User: The target is the archaeal large ribosomal subunit protein eL18.

Target sequence: MVAVLVTRRSRQEARKMRQRRPTNPELLEAIGYLMKAGRQYQTPLWITIASFLGKSHRTRIVLNLGQVSRHVKEGEVVAVPGKVLGSGLPKEKLTIAAFKFSPRALVKVEKAGGRCIPFSRLVEENPRGTNVRLLR

Starting nanobody: DVQLVESGGGLVQAGGSLRLSCAASGFTIGDYIMFWGRQAPGKGREWVSGIGWDPSITAYASSVKGRFTISRDNAKNTLYLQMNNLKPEDTALYYCARLDIDDGYVNLYWGQGTQVTVSS

Predicted structure:
């Protein structure tokens, strides 16, 4: 099964997968990247994030900055396996890795001295996932 | 009470195959991301393979990719590792593990292990 091309199976299974609402190409790319990184660096965190992202649309993670802030300390590195929205205030100097950020979330995190990054940057900077807090 | 019990280990000649089982109790295996790990003599424990709650999401260490297959049977609450084309380097104590997230940090809850010995 190849994550980028949505698993190789019988024609019947391929049609079944097409009947599900198609997953956007950016999400499939992120999942594939994280699965490769998990294999390469032997890091369970990357597999965990990929597994959350692979859930159906209805169960995908969506967190607001206020929710993130209640669970973290200033300066921490946080992974959200989904989308981060801009409601609430972020703690200062957070590094937040997520699949997507709303424009409001991007602005607020940067104003608080933090960073919003894609998972690819998180893996490049921290391949073993040391001291990364997963929020869901 | 959470318990993971591995079985199916043994002595096998190089090139042979074994199927490991991990029976889970005290939780539903399909609700967790599960792993197999191993510890060779005189070495640290390393993970070998993982499977998400979506069983199509699997991962393998490069040293076993193409030879080992992780799977599970949710009805039997059991995790499996099919090991083919075994090499002496695969000799190790094999453990299954449940992935836990404690205060946002990923940890593994390990079983007791089953010994696999591959003779040349």
């Amino acid at each position: 099964m190849v994550a980028v091309l949505v698993t190789r199976r019988s024609r019947q299974e391929a049609r079944k997968m097409r009947q599900r609402r198609p997953t956007n190409p950016e999400l499939l790319e992120a999942i594939g990247y994280l699965m490769k990184a998990g294999r390469q660096y032997q890091t369970p965190l990357w597999i965990t994030i990929a597994s959350f992202l692979g859930k159906s649309h209805r169960t995908r993670i969506v967190l607001n900055l206020g929710q993130v802030s209640r669970h973290v300390k200033e300066g921490e590195v946080v992974a959200v396996p989904g989308k981060v929205l801009g409601s609430g205030l972020p703690k200062e100097k957070l590094t937040i890795a997520a699949f997507k950020f709303s424009p409001r979330a991007l602005v607020k995190v940067e104003k608080a001295g933090g960073r919003c990054i894609p998972f690819s940057r998180l893996v490049e900077e921290n391949p073993r996932g040391t001291n990364v807090r997963l929020l869901r | 009470d959470v318990q993971l019990v591995e079985s199916g280990g043994g002595l096998v000649q190089a090139g042979g195959s074994l199927r490991l089982s991990c029976a889970a109790s005290g939780f539903t295996i399909g609700d967790y991301i599960m792993f197999w790990g191993r510890q060779a003599p005189g070495k640290g424990r390393e993970w070998v393979s993982g499977i998400g709650w979506d069983p199509s999401i699997t991962a393998y260490a490069s040293s076993v990719k193409g030879r080992f297959t992780i799977s599970r049977d949710n009805a039997k609450n059991t995790l499996y590792l099919q090991m083919n084309n075994l090499k002496p380097e695969d000799t190790a104590l094999y453990y299954c593990a449940r992935l836990d997230i404690d205060d946002g940090y990923v940890n593994l809850y390990w079983g007791q292990g089953t010994q696999v010995t591959v003779s040349s």

All structures and binding changes here are computed predictions rather than measurements.

With each chain numbered sequentially, what does I57→V do in the binder's CDR2?

Reply: Computed binding stays about level, so the starting design remains the reference. Isoleucine and the shorter valine both rest against target M35, which suggests that the extra carbon adds little.

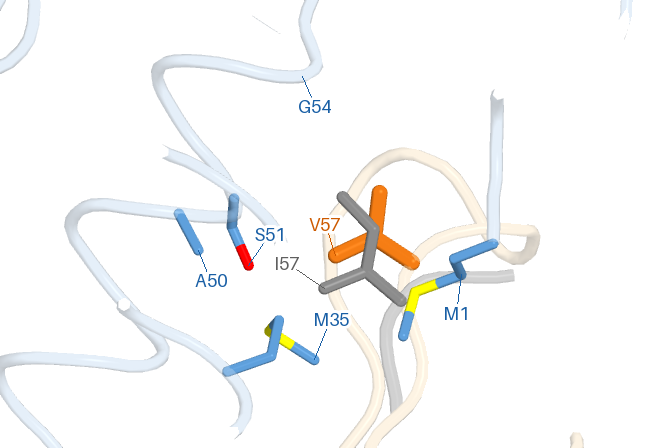
Binder substitution I57→V, with the old side chain in gray, the new one in orange and target residues, including M35, A50 and S51, in blue. Only one of the repeated predictions is pictured each time, with dashes for its possible hydrogen bonds; only those that persist from model to model count as bonds in the text.

User: What about Y105→A in CDR3?

Reply: Computed binding goes down sharply. The tyrosine hydrogen-bonds to target E76 and lies along the target loop at N131, V132 and R133. With alanine, the binder has no reliably predicted placement. A methyl group probably cannot replace the ring's broad surface or its hydroxyl.

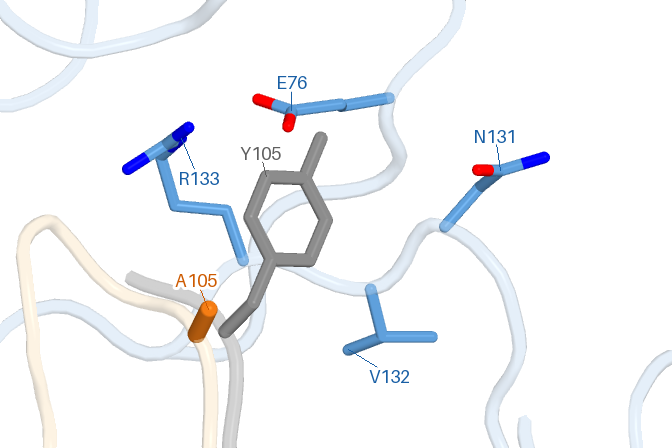
Y105→A beside target E76, N131, V132 and R133.

User: How does F35→I in CDR1 fare?

Reply: The calculation disfavors it. Phenylalanine sits against target P44, whereas isoleucine only grazes it. Aromatic faces pair well with proline rings, and a shorter, branched side chain seems a poor substitute despite being hydrophobic.

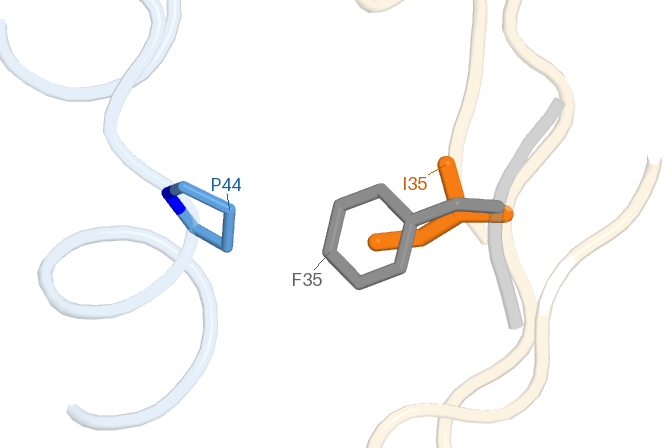
F35→I beside target P44.

User: And W53→F in CDR2?

Reply: Computed binding goes up, and this candidate becomes the reference. Phenylalanine keeps the tryptophan's contacts with target S51, F52 and K55 and adds a backbone hydrogen bond to S51. The smaller ring may let the binder's loop settle more closely against the target helix.

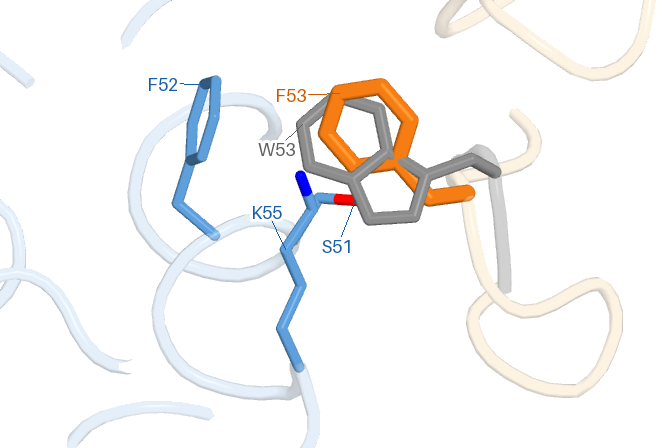
W53→F with target S51, F52 and K55.

User: What happens with I101→Y in CDR3?

Reply: It is strongly disfavored by the calculation. Isoleucine nestles among target F52, L134 and R136, while the tyrosine candidate yields no dependable bound arrangement. This largely hydrophobic spot may lack room for a long, rigid ring.

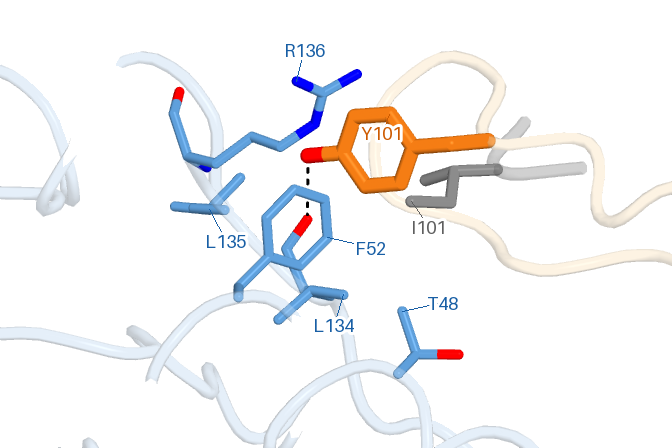
I101→Y among target residues including F52, L134 and R136.

User: And I101→W at the same position?

Reply: Computed binding again goes far down. In place of isoleucine's fit against target F52, L134 and R136, the prediction gives only an uncertain complex. Since tryptophan has no hydroxyl, bulk and shape are the likelier problem shared by both aromatics.

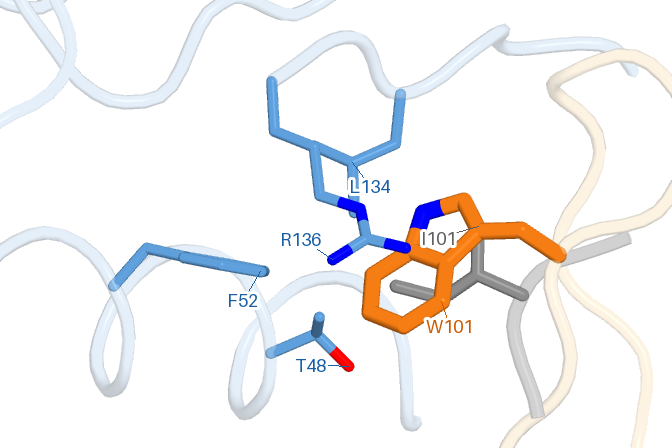
I101→W with target T48, F52, L134 and R136.

User: What does L99→E do in CDR3?

Reply: Computed binding goes down. Glutamate touches target T48 as leucine does and even hydrogen-bonds to it, but binder V106 loses contact with target L45. The new bond may not repay that loss and the cost of taking a charge partly out of water.

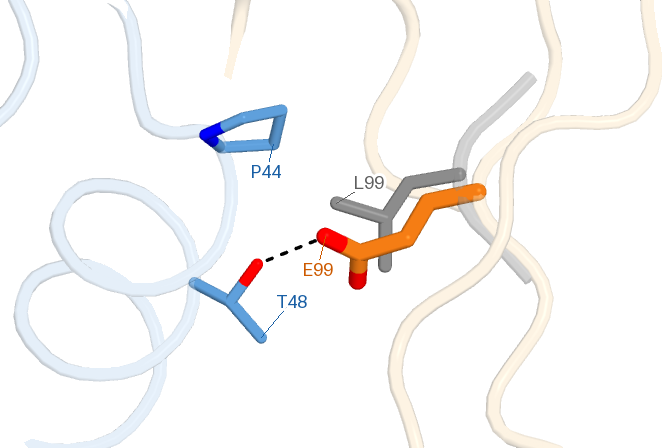
L99→E near target P44 and T48.

User: How about I33→V in CDR1?

Reply: Computed binding is essentially unchanged, and the reference keeps I33. Valine retains the contact with target T48 but gives up S51, while binder L99 picks up target P44. These shifts may offset each other.

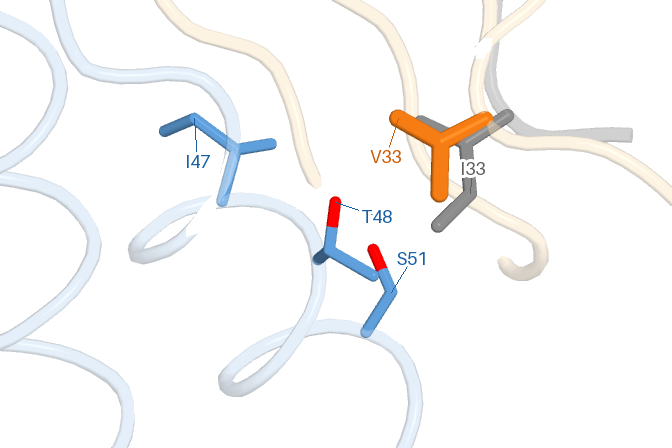
I33→V beside target I47, T48 and S51.

User: What comes of V106→W in CDR3?

Reply: The calculation favors it, so the reference now carries W53→F/V106→W. Valine meets only target L45. Tryptophan spans P44 and L45 and hydrogen-bonds to the backbone of target V132. Elsewhere, binder D103 gains a hydrogen bond to target H71, while the binder's framework residue W47 loses its packing against target G38 and P44 and a backbone hydrogen bond to Q42. The gains apparently outweigh the losses, perhaps because the indole offers both a wide face to the helix and an NH to the loop.

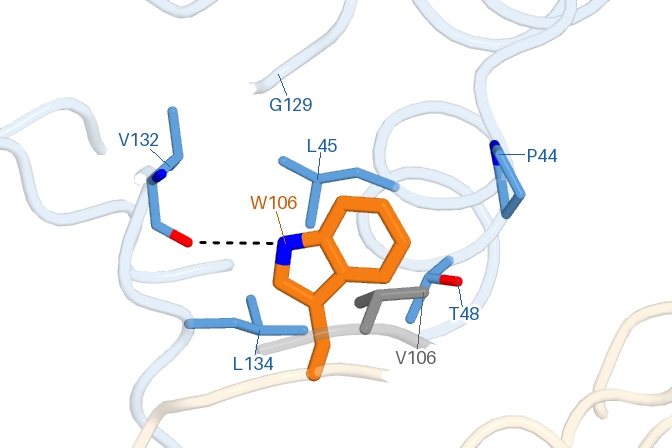
V106→W with target residues including P44, L45 and V132.

User: What about G104→F in CDR3?

Reply: Computed binding goes down steeply. Glycine forms a main-chain hydrogen bond with the backbone of target L134, and with phenylalanine the binder cannot be placed with confidence. Such a close approach may need glycine's small size or its unusual backbone freedom.

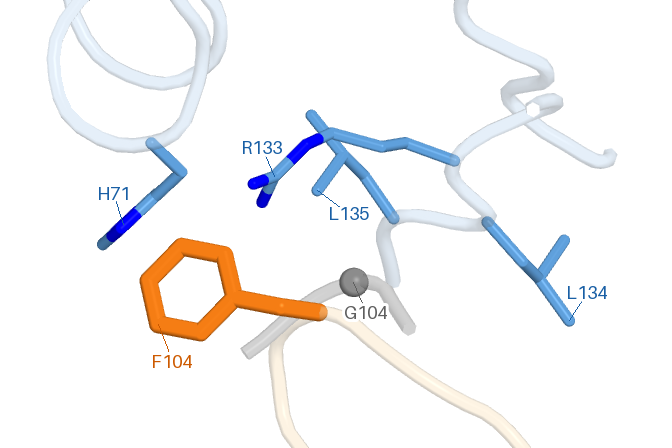
G104→F near target H71, R133, L134 and L135.

User: How does L108→V, further along CDR3, compare?

Reply: This candidate is heavily disfavored by the calculation. Leucine only brushes target P44, and valine makes no consistent contact, which hardly explains so large a drop. However, binder I33, F35 and I101 lose their contacts with target S51, I47 and F52, respectively. The leucine may therefore brace the binder's own loops.

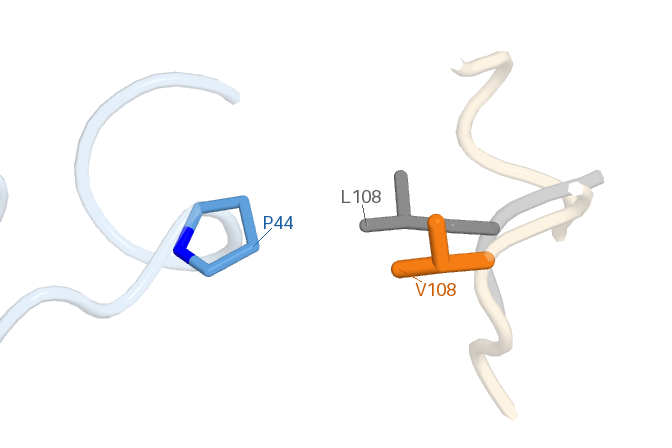
L108→V near target P44.

User: What does F35→H do in CDR1?

Reply: It sends computed binding far down. In the current reference, phenylalanine lies against target P44 and I47, while histidine keeps only P44. A smaller, more polar ring probably suits this nonpolar patch poorly. Together with the isoleucine result, this suggests that both ring shape and hydrophobicity matter.

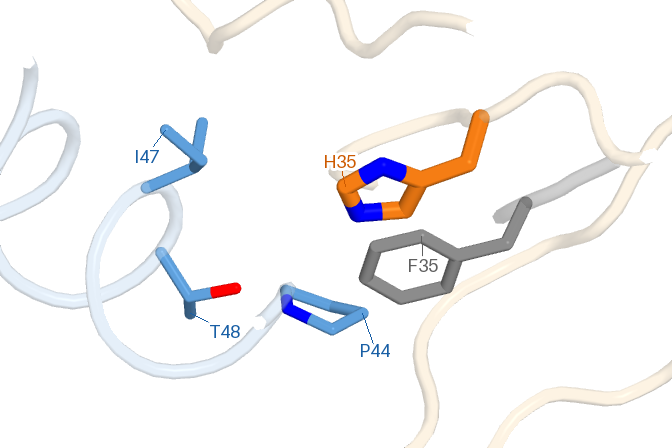
F35→H with target P44, I47 and T48.

User: And D103→Y in CDR3?

Reply: The substitution is disfavored by the calculation. The backbone hydrogen bond to target R133 survives, but the bond to target H71 disappears. A short carboxylate seems better placed than a long phenol to partner that histidine.

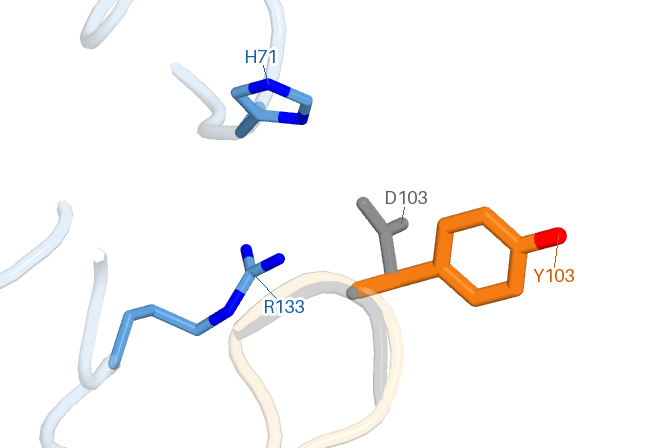
D103→Y beside target H71 and R133.

User: What happens with F53→T in CDR2?

Reply: Computed binding goes down a long way. Phenylalanine covers target S51, F52 and K55, with a backbone hydrogen bond to S51, whereas threonine merely skims K55. Binder W47 regains target G38 and its backbone bond to Q42, and binder I57 reaches target S51, but these apparently cannot make up for the ring.

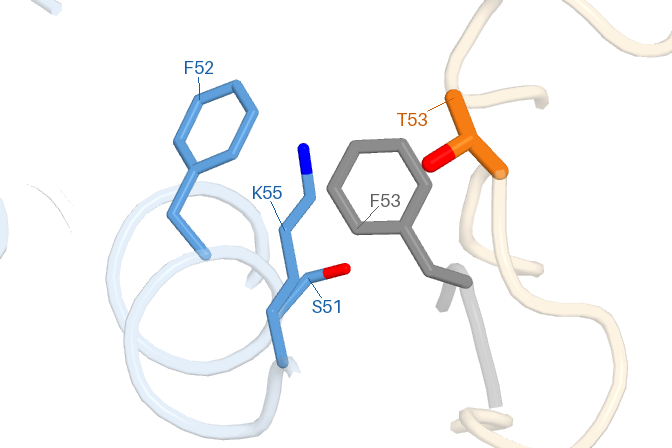
F53→T with target S51, F52 and K55.

User: How about F53→N?

Reply: The calculation strongly disfavors it too. Asparagine makes only glancing contact with target S51, F52 and K55, and the backbone bond to S51 is gone. Binder I33 and I57 gain contacts with target F52 and S51, respectively, and binder W47 recovers its backbone bond to target Q42. Even so, a small polar amide seems unable to replace aromatic packing.

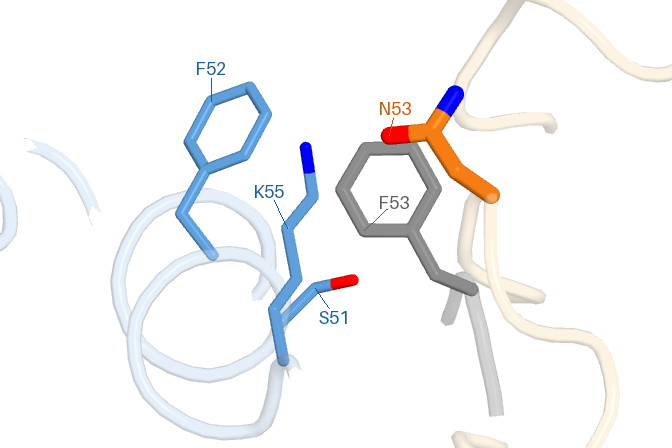
F53→N beside target S51, F52 and K55.

User: And F53→G?

Reply: Computed binding goes sharply down, and the reference keeps F53. Glycine leaves no side chain to lay against target S51, F52 and K55, and no trustworthy complex emerges. Lost packing is the likely cause, possibly compounded by a floppier loop.

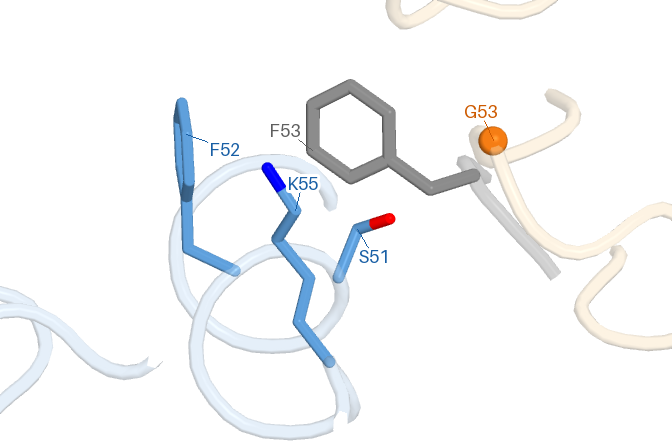
F53→G laid onto the earlier design's pose, with target S51, F52 and K55.

User: What does I33→V in CDR1 do on the current reference?

Reply: Here computed binding goes up, and the substitution joins the reference. Valine again keeps target T48 and lets go of S51, so the contacts do not explain the gain. The same substitution is neutral before V106→W is present, which suggests that its value depends on the rest of the interface.

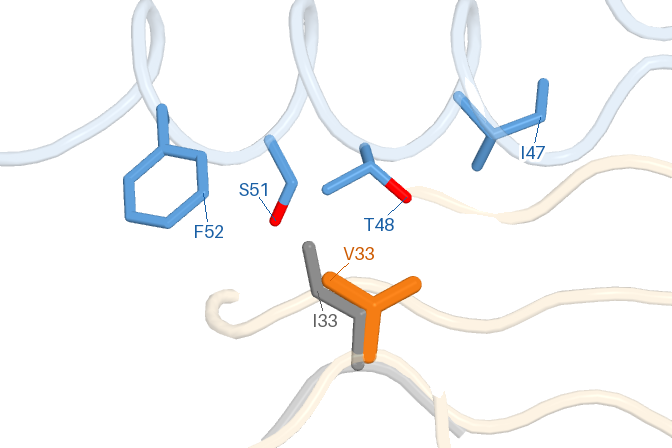
I33→V with target I47, T48, S51 and F52.

User: And I57→V in CDR2 on this background?

Reply: Computed binding holds about steady, so the reference retains I57. Either side chain contacts target M35. Binder F53 loses its backbone hydrogen bond to target S51 at no clear cost, hinting that this bond matters less than the ring's fit.

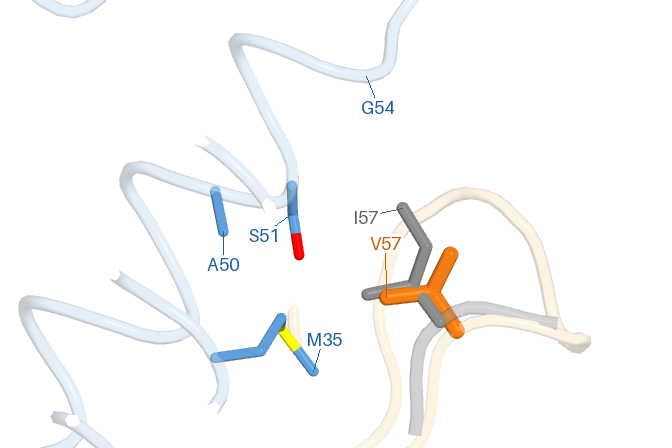
I57→V near target M35, A50, S51 and G54.

User: Which candidate ranks highest overall?

Reply: The one carrying I33→V/W53→F/V106→W. Its computed binding is far above that of the starting design, and its interface is predicted with confidence.

Final sequence: DVQLVESGGGLVQAGGSLRLSCAASGFTIGDYVMFWGRQAPGKGREWVSGIGFDPSITAYASSVKGRFTISRDNAKNTLYLQMNNLKPEDTALYYCARLDIDDGYWNLYWGQGTQVTVSS

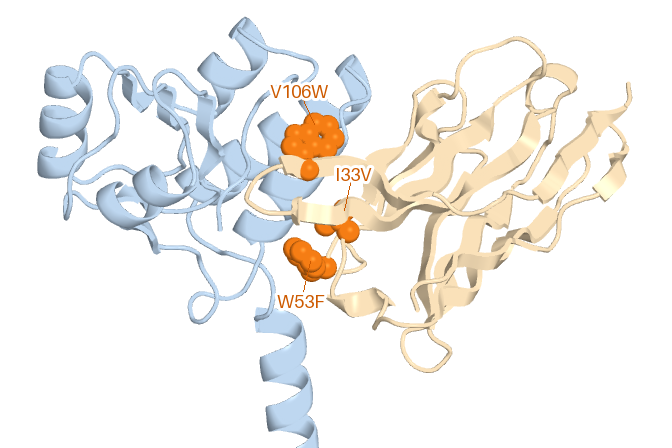
The whole final complex, with the target in pale blue, the binder in pale orange and the side chains changed by I33→V/W53→F/V106→W as orange spheres.

User: What does this target want from a binder?

Reply: The predictions favor well-sized hydrophobic side chains along the target's helical surface from P44 to F52. On the binder, that means phenylalanine at 35 against target P44 and I47, phenylalanine at 53 against target S51, F52 and K55, and tryptophan at 106 linking target P44 and L45 to the V132 backbone. Target T48 is met by binder L99 and by position 33, where valine is preferred once W106 is present. Binder position 57 accepts isoleucine or valine, and L108 appears to provide indirect support.

Along the target's C-terminal loop, the predictions favor a close-fitting CDR3: isoleucine at 101, glycine at 104 for backbone pairing with target L134, tyrosine at 105 against target R133, and aspartate at 103 to reach target H71.

In the binder, they argue against large aromatics at 101, 103 or 104, small or polar residues at 53, isoleucine or histidine at 35, glutamate at 99, and trimming Y105 or L108.